# Editing an antibody Fv against the YdaS antitoxin

A valine on a loop of YdaS, the antitoxin of the YdaST toxin-antitoxin system of *Aquabacterium commune*, stood out in the starting complex. Heavy-chain residues of the antibody Fv gathered around it, while the light chain hydrogen-bonded to its backbone. All structures and changes in binding described here were predicted, not measured.

Target sequence: MVHMTTKTNHPNNSRLRELIESAGLTQAAALTIFNRGQAKPITESGFKAWLAAPDSVRWRELSDAYAAHAEKVFNKVPKRP

Starting Fv: VH: EVQLVESGGGLVQPGRSLKLSCLASGSTFSSLVLKWIRQAPGKGLEWVASINPTGSEIYYADTVKGRFTISRDNARNTLYLQMTSLRSEDTALYYCAAIQHGSSNGRSEFWGPGTVVTVSS VL: EIVLTQSPTTMAASPGEKVTLNCLASSSIDDITWYQQKSGASPKLWIYGTSTLASGVPNRFSGSGSGTSYSLAISSMEAEDVATYYCLHRSYDTPRTFGAGTKLELK

Predicted starting complex, target first:
């Protein structure tokens, strides 16, 4: 097989991706919503790094604090049927 | 657990070429993100290059672009750095490092002891 | 490009003293990584994600910060903490950037 096997991602990073996908959001829209009410907005670069493939050179772990924030803000977004 | 051992360093004249190797043992090499970091004598750390598991994602520091090529051979568990057009400012201890991501137990990194490259007339 | 400025360049601390090492970014970043390097040894991952201790790192270490200002703290200095500490920022779009390091010595 030429396809890489999916490397296990950190649960927080996987959850962020699930939340964005369930809400039907683009990354740009998700970033805007994520930054709503934050004293220090997350950069586009940082947000992309959380959503990168787990074996990417660019990947960064999503902290528990930011994962909790993601749960809070993305669960308010209406799901699309 | 991953063990890394660099080799191929030495004394070379400016303008010459040298190829570094980093042999890995322990963990599954083909799943690791790999990088080269160097440290000039008495100086700080400088990132040189990084490569993802498949070799499809590669990055270089501006100071080495066009002169250095990072590559990997997953069948032989070996990372390479081909260095050309060497300059005196490339003199450093070159480390190989590996990143193992992300269970809930967090991130692990493994570093070799380094190999010395001296570029001098 | 993001430049990381570490301060102080050198610090000495007595056993039991609190130590704070600073890393200032030239523009806002989301995250910092810290490495410890003892004389004659390879660097070790020490703190990642700004505040998460790597495996085996003693609880007396902590990391904090946001925006442009980040720090590594030791609540009570021990002899084994003598090392040079480097901060690192990894951006999605730019090369990896290390600070120049802070050398921590025993007073």
């Amino acid at each position: 097989m030429v396809h890489m096997t999916t490397k296990t991602n950190h649960p927080n990073n996987s959850r962020l991706r699930e939340l964005i996908e369930s809400a039907g959001l683009t990354q740009a829209a998700a970033l805007t919503i994520f930054n709503r009410g934050q004293a220090k907005p997350i950069t586009e670069s940082g947000f992309k790094a959380w959503l990168a493939a787990p074996d990417s050179v660019r990947w960064r772990e999503l902290s528990d604090a930011y994962a909790a924030h993601a749960e809070k803000v993305f669960n308010k977004v209406p799901k699309r049927p | 657990e991953v063990q890394l051992v660099e080799s191929g360093g030495g004394l070379v004249q400016p303008g010459r070429s040298l190829k570094l190797s980093c042999l890995a043992s322990g963990s599954t090499f083909s799943s690791l993100v790999l990088k080269w970091i160097r440290q000039a004598p008495g100086k700080g750390l400088e990132w040189v290059a990084s490569i993802n598991p498949t070799g499809s994602e590669i990055y270089y520091a501006d100071t080495v672009k066009g002169r250095f090529t990072i590559s990997r051979d997953n069948a032989r568990n070996t990372l390479y750095l081909q260095m050309t057009s060497l300059r005196s400012e490339d003199t450093a201890l070159y480390y190989c490092a590996a990143i193992q991501h992300g269970s809930s137990n967090g991130r692990s990194e493994f570093w070799g002891p380094g190999t010395v490259v001296t570029v001098s007339s | 490009e993001i430049v990381l400025t570490q301060s102080p360049t050198t610090m000495a601390a007595s056993p039991g003293e609190k130590v704070t090492l600073n890393c200032l970014a030239s523009s806002s970043i989301d995250d910092i990584t810290w490495y410890q390097q003892k004389s004659g040894a390879s660097p070790k991952l020490w703190i990642y994600g700004t505040s998460t201790l790597a495996s085996g790192v003693p609880n007396r270490f902590s990391g904090s910060g946001s925006g442009t200002s980040y720090s590594l703290a030791i609540s009570s200095m021990e002899a084994e903490d003598v090392a040079t500490y480097y901060c690192l920022h990894r951006s999605y779009d730019t090369p990896r950037t290390f600070g120049a390091g802070t050398k921590l010595e025993l007073k």

Residues were numbered sequentially along each chain, not by an antibody convention. Each candidate was compared with the parent sequence, the best design at that point, and its edits were discarded unless stated otherwise.

## The heavy-chain CDR-H2 loop and the light-chain loops

The first candidate combined Y to W at heavy-chain position 59 with D to K at light-chain position 93, and was predicted to hurt binding badly. Heavy-chain Y59 had rested against target V57 and R58, hydrogen-bonding to the latter, while light-chain D93 had grazed target S45. No reliable pose emerged, so losing the hydroxyl and reversing the charge were both possible causes.

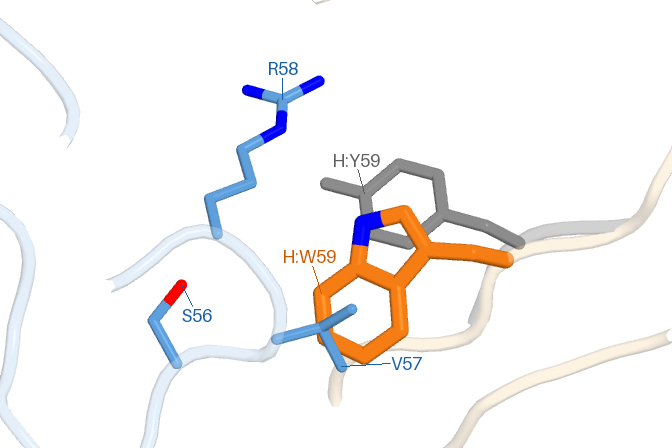
Y (gray) to W (orange) at heavy-chain position 59, overlaid on the parent pose, with target S56, V57 and R58 in blue. Only one of the repeated predictions is pictured each time, with dashes for its possible hydrogen bonds; the discussion ignores those that don't recur across predictions.

With S to Y at heavy-chain position 50 and D to E at light-chain position 30, the Fv was predicted to associate far less readily. Heavy-chain S50 had lain against target V57. Light-chain D30 had hydrogen-bonded to target T43 and G46 and formed a salt bridge with R60. The candidate could not be placed with confidence, but either larger side chain may have disturbed a close fit.

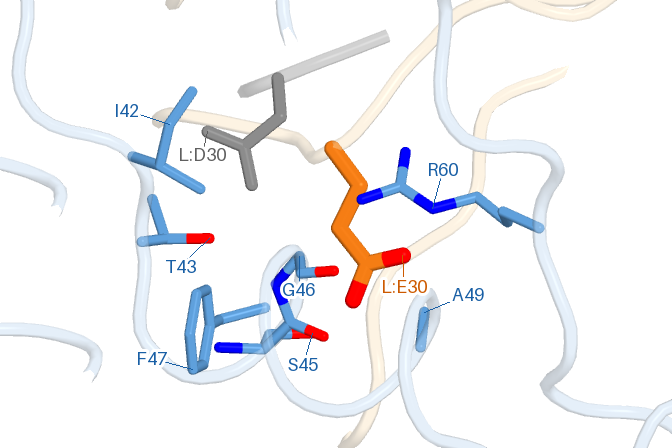
D to E at light-chain position 30, overlaid on the parent pose near target I42, T43, G46 and R60.

## The heavy-chain CDR-H3 loop and other contacts

G to Y at heavy-chain position 102, with S to D at light-chain position 91, strengthened predicted binding. The glycine had only brushed target T8, N9 and H10, whereas the tyrosine ring lay against them and P11. Light-chain position 91 lost its hydrogen bond to target S45, and the pose shifted, letting heavy-chain H101 bond to the target S56 backbone. The added aromatic surface was a plausible cause, although the edits were not separated. Both were carried forward.

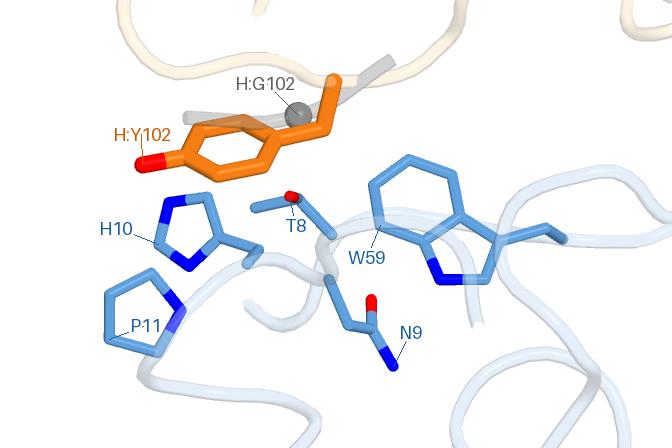
G to Y at heavy-chain position 102, with target T8, N9, H10 and P11.

S to F at heavy-chain position 50, with H to M at heavy-chain position 101, was a predicted regression from the parent sequence. In a shifted pose, the new side chains still met target V57 and W59, respectively. Methionine, however, could not reproduce the histidine's hydrogen bond to the target S56 backbone. That loss or the phenylalanine's bulk may have been responsible.

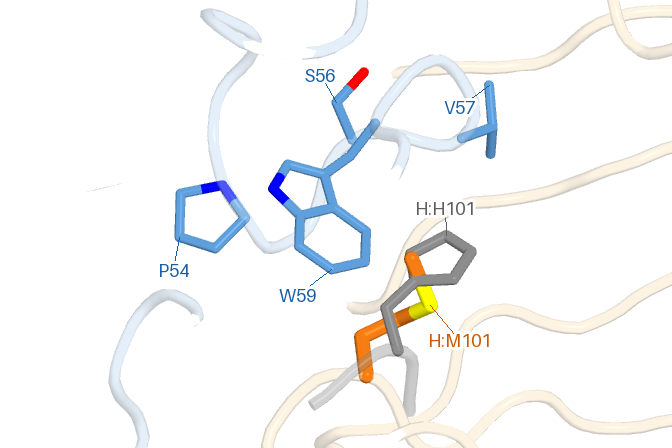
H to M at heavy-chain position 101, with target P54, S56, V57 and W59.

Introducing Y to K at heavy-chain position 102 loosened the modelled grip on the target. Contact along target T8 to P11 dwindled to a slight touch on H10, the pose moved, and heavy-chain H101 lost its bond to target S56. This single edit suggested that a broad ring suited the patch better than a flexible, charged chain.

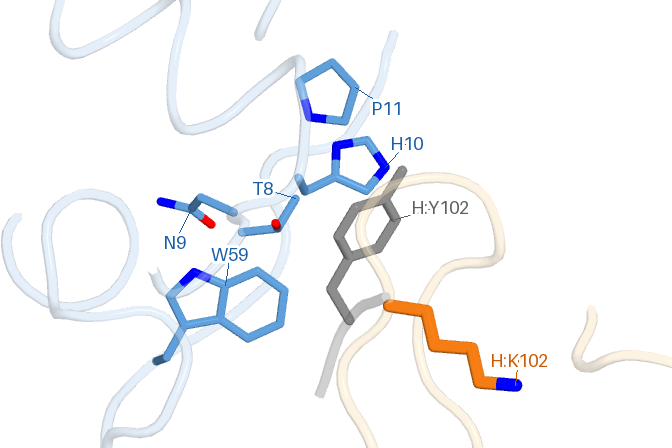
Y to K at heavy-chain position 102, with target T8, N9, H10 and P11.

## Around target S45 and V57

The next candidate paired N to K at heavy-chain position 52 with D to Q at light-chain position 93, and was predicted to hurt binding severely. Heavy-chain N52 had only skimmed target D55 and V57, but light-chain D93 had been hydrogen-bonded to target S45 in this parent sequence. Without a dependable pose, the cause remained unresolved.

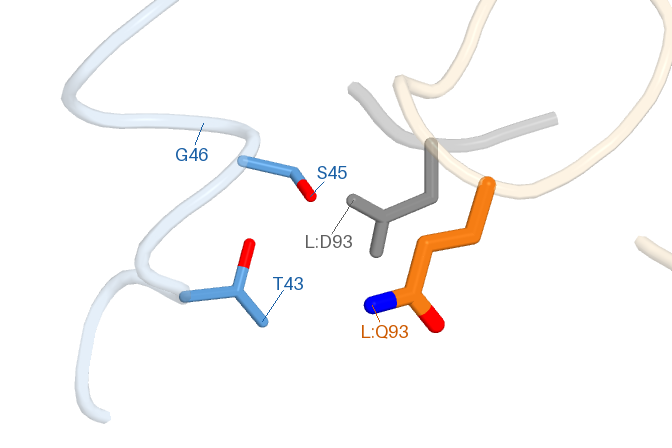
D to Q at light-chain position 93, overlaid on the parent pose near target T43, S45 and G46.

A candidate carrying Y to G at heavy-chain position 102 and R to E at light-chain position 90 was expected to associate far less readily. The edits removed both the ring covering target T8 to P11 and an arginine bonded to the backbone of target V57 and W59. Glutamate cannot normally donate such hydrogen bonds, but no trustworthy pose showed which loss mattered more.

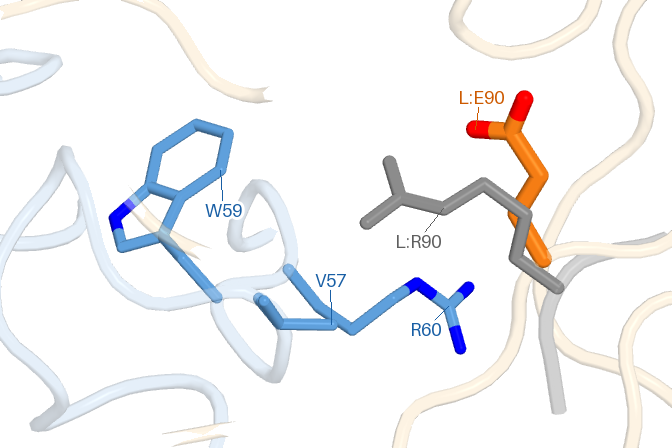
R to E at light-chain position 90, overlaid on the parent pose near target V57, W59 and R60.

V to T at heavy-chain position 33 greatly weakened predicted binding. This CDR-H1 valine had sat against target D55 and V57, and the candidate's placement was uncertain. Threonine has nearly the same shape but replaces a methyl with a hydroxyl, so the position probably needed a nonpolar surface.

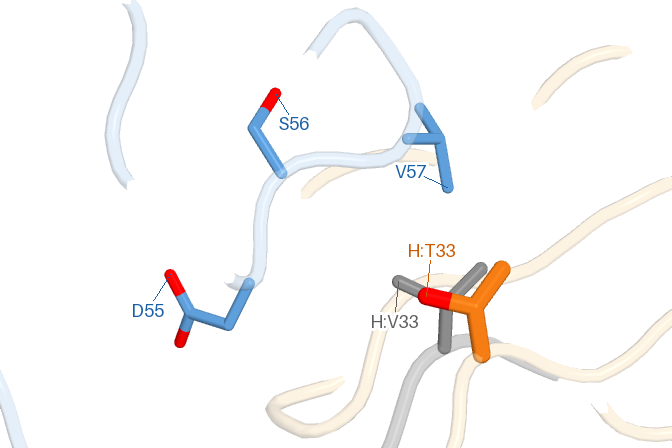
V to T at heavy-chain position 33, with target D55, S56 and V57.

T to E at heavy-chain position 28, with R to Q at light-chain position 90, was a predicted improvement on the parent sequence. Heavy-chain position 28 made no lasting target contact before or after. The glutamine gave up the arginine's backbone bonds and only grazed target V57. Elsewhere, heavy-chain Y59 regained its bond to target R58, light-chain D31 met target R60, and light-chain Y92 traded target G46 and R60 for K48. Both edits made the Fv more negative, which may have suited this basic site, and both were kept.

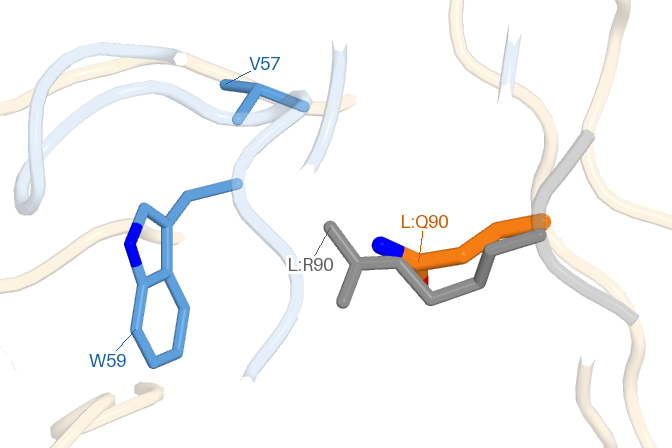
R to Q at light-chain position 90, with the parent overlaid on the new pose near target V57 and W59.

## The heavy-chain CDR-H3 and CDR-H2 loops

Grafting G to Y at heavy-chain position 106 onto the parent sequence loosened its predicted grip. Neither residue held a contact with the target, so direct contacts did not explain the result. The pose was different, perhaps because CDR-H3 relied on glycine's flexibility or small size.

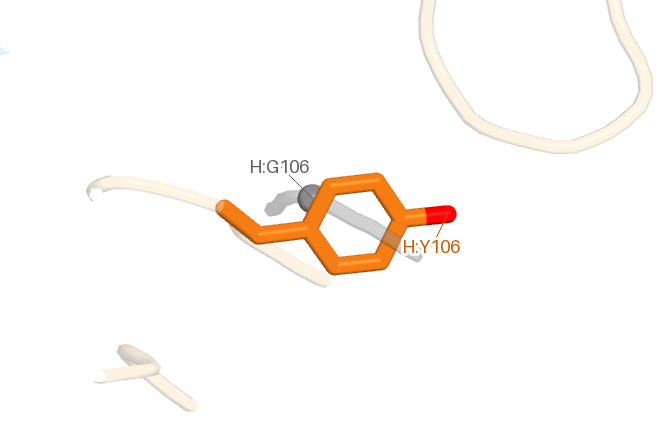
G to Y at heavy-chain position 106, with the parent overlaid on the new pose and no target residue close enough to draw.

The edit S to D at heavy-chain position 50 was predicted to help binding, and it was carried forward. Aspartate lay against target V57 as serine had, so the contacts offered no explanation. A compact acid may have fitted where the aromatic rings tried earlier were too large, while complementing the site's positive charge from a distance.

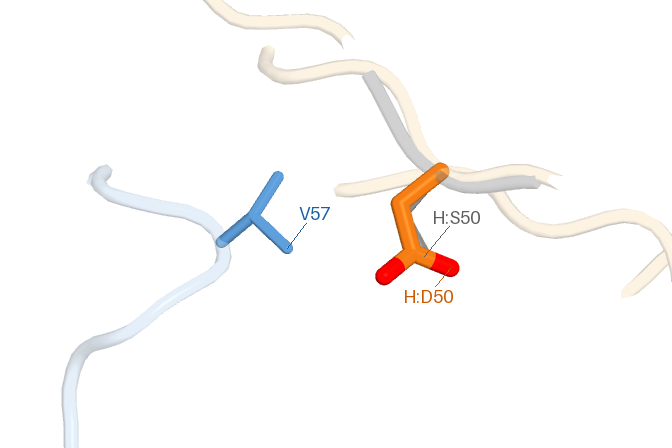
S to D at heavy-chain position 50, with target V57.

With I to V at heavy-chain position 51 and P to Q at heavy-chain position 53, the Fv was predicted to associate less readily. Position 51 still brushed target V57, and position 53 still met target D55. These unchanged contacts left the loss unexplained, although proline's rigidity or isoleucine's bulk might have supported the loop.

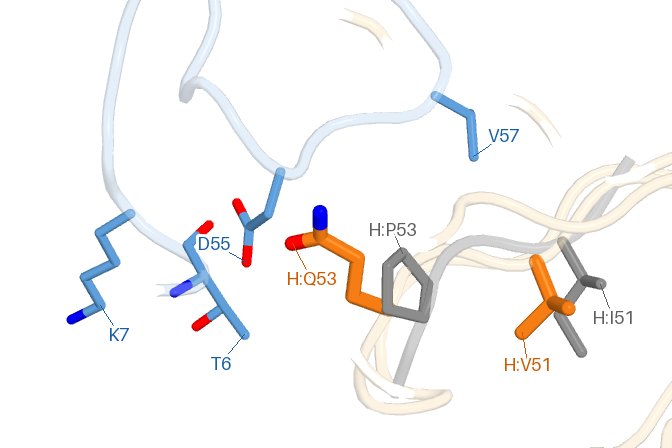
I to V at heavy-chain position 51 and P to Q at position 53, with target K7, D55 and V57.

## Around target K48, R58 and the N-terminal segment

D to P at light-chain position 93 weakened predicted binding. The aspartate had formed a salt bridge with target K48 and a backbone hydrogen bond to target S45. Proline, which has neither a charge nor a backbone NH, kept no stable contact, and heavy-chain Y59 lost its bond to target R58. A new salt bridge from light-chain D91 to target R60 apparently did not compensate.

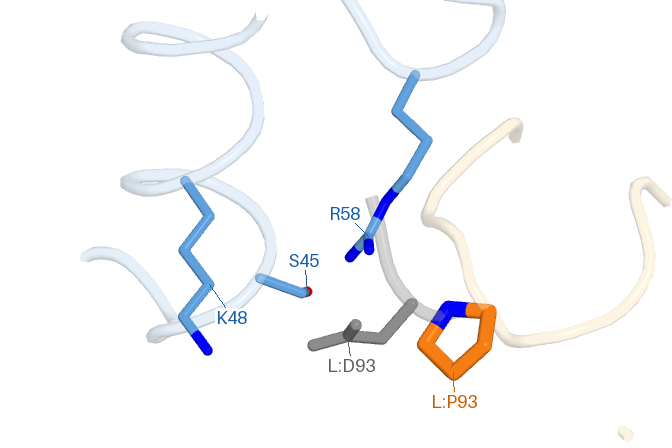
D to P at light-chain position 93, with target S45, K48 and R58.

E to Q at heavy-chain position 57, with R to Q at light-chain position 96, was a computed step back from the parent sequence. Heavy-chain Q57 preserved the hydrogen bonds to target S56 and V57 but, being neutral, lost the salt bridge to R58. Heavy-chain Y59 also lost its bond to that arginine, and the faint target contacts of light-chain position 96 disappeared. A poorer hold on target R58 was a plausible cause.

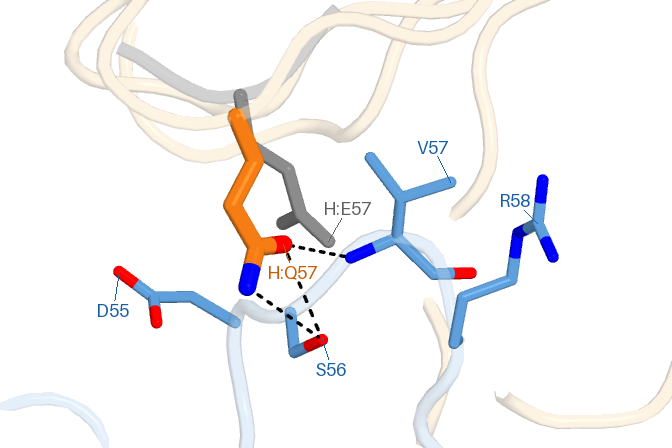
E to Q at heavy-chain position 57, with target S56, V57 and R58.

Introducing L to D at heavy-chain position 32 slackened the modelled grip. The leucine had scarcely reached target K7, and the aspartate made no persistent contact, while light-chain D30 lost its packing against target T43. The leucine may have supported CDR-H1 in a way that a charged residue could not.

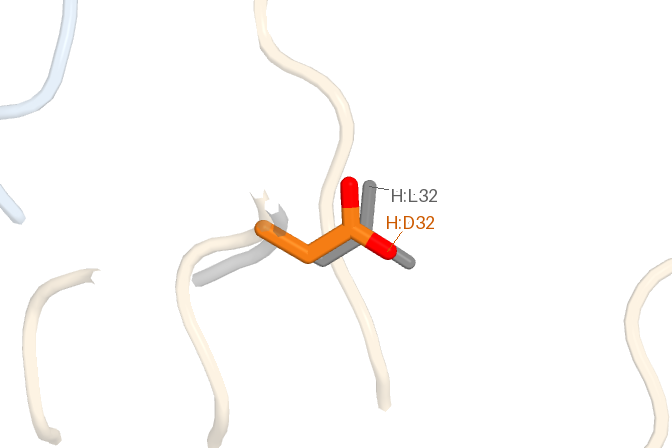
L to D at heavy-chain position 32, with no target residue close enough to draw.

The pairing of E to S at heavy-chain position 57 with D to S at light-chain position 91 was predicted to hurt binding greatly. Both serines made hydrogen bonds, the first to target S56 and V57 and the second to target S45 and G46. However, the salt bridge to target R58 vanished, as did the bond from heavy-chain Y59, and heavy-chain V33 and Y59 came away from target V57. Hydrogen bonding alone seemed a poor substitute for the lost charge and packing.

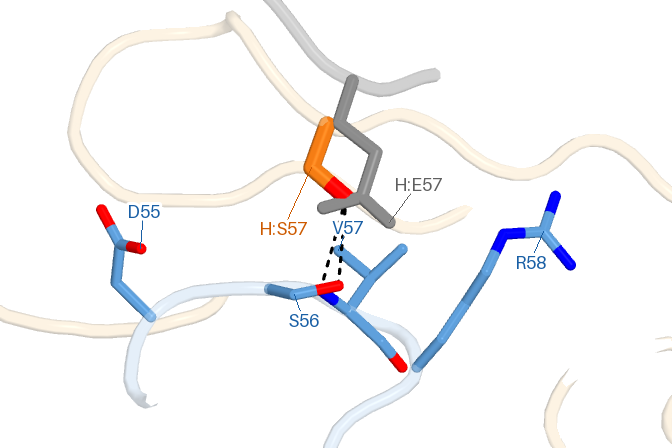
E to S at heavy-chain position 57, with target S56, V57 and R58.

The candidate with Y to I at light-chain position 92 was expected to associate less readily. Isoleucine still touched target S45, K48, A49 and R58, but no longer reached A52, and the position's backbone hydrogen bonds to target S45 and R58 were lost. Heavy-chain Y59 and light-chain Q90 lost hydrogen bonds too. The longer aromatic side chain probably seated CDR-L3 better against the target helix.

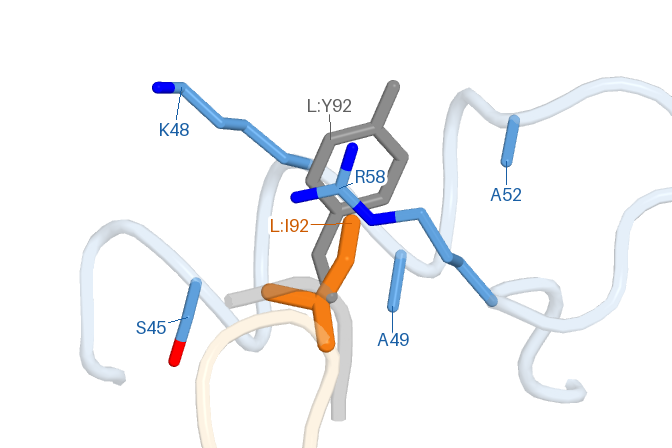
Y to I at light-chain position 92, with target S45, K48, A49, A52 and R58.

P to S at heavy-chain position 53, with Y to S at heavy-chain position 102, weakened predicted binding. The proline had rested on target D55 and the tyrosine on target N9, H10 and P11, whereas the serines merely grazed D55 and H10. Heavy-chain H101 also lost its bond to target S56. Reduced packing at either position could have accounted for the result.

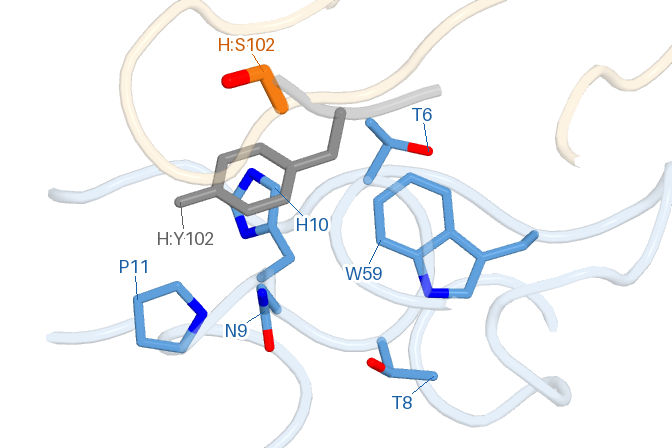
Y to S at heavy-chain position 102, with target N9, H10, P11 and W59.

## The whole interface

The best design carried T to E at heavy-chain position 28, S to D at 50 and G to Y at 102, together with R to Q at light-chain position 90 and S to D at 91. It was predicted to bind far better than the starting Fv, and its interface was modelled with confidence.

Best design: VH: EVQLVESGGGLVQPGRSLKLSCLASGSEFSSLVLKWIRQAPGKGLEWVADINPTGSEIYYADTVKGRFTISRDNARNTLYLQMTSLRSEDTALYYCAAIQHYSSNGRSEFWGPGTVVTVSS VL: EIVLTQSPTTMAASPGEKVTLNCLASSSIDDITWYQQKSGASPKLWIYGTSTLASGVPNRFSGSGSGTSYSLAISSMEAEDVATYYCLHQDYDTPRTFGAGTKLELK

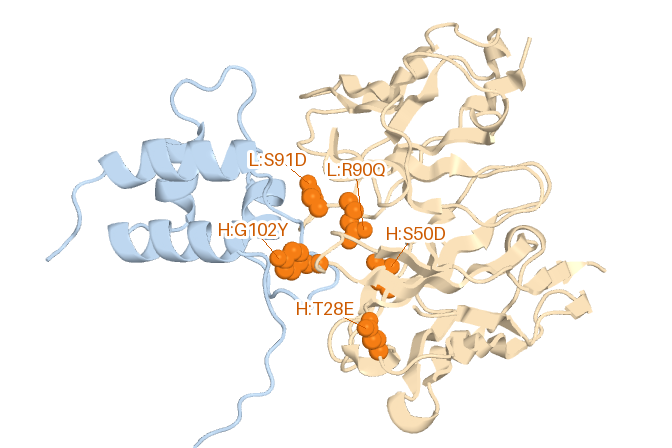
The whole final complex, with the target pale blue, the Fv pale orange and side chains that differ from the start as orange spheres.

The predictions favored a close fit around target V57, with nonpolar valine at heavy-chain position 33 and compact aspartate at 50. They favored tyrosine at heavy-chain position 102, over target N9 to P11, and at light-chain position 92, against the target helix. Acids faced the basic residues: heavy-chain E57 paired with target R58, light-chain D93 with target K48, and light-chain D30 with target R60. Heavy-chain Y59 and H101 and light-chain Q90 and D91 supplied hydrogen bonds. Among these charge partners and hydrogen-bonding residues, only light-chain D93 was edited alone, so the other preferences were less certain.

The predictions disfavored a hydroxyl at heavy-chain position 33, nonaromatic replacements for heavy-chain Y102 or light-chain Y92, and removal of salt-bridging acids. Rings at heavy-chain position 50 and loss of heavy-chain P53 also fared poorly, though only in paired edits. Negative charge was not favored everywhere, and little target contact did not make a position safe to edit: heavy-chain L32 was preferred to aspartate, and heavy-chain G106 to tyrosine.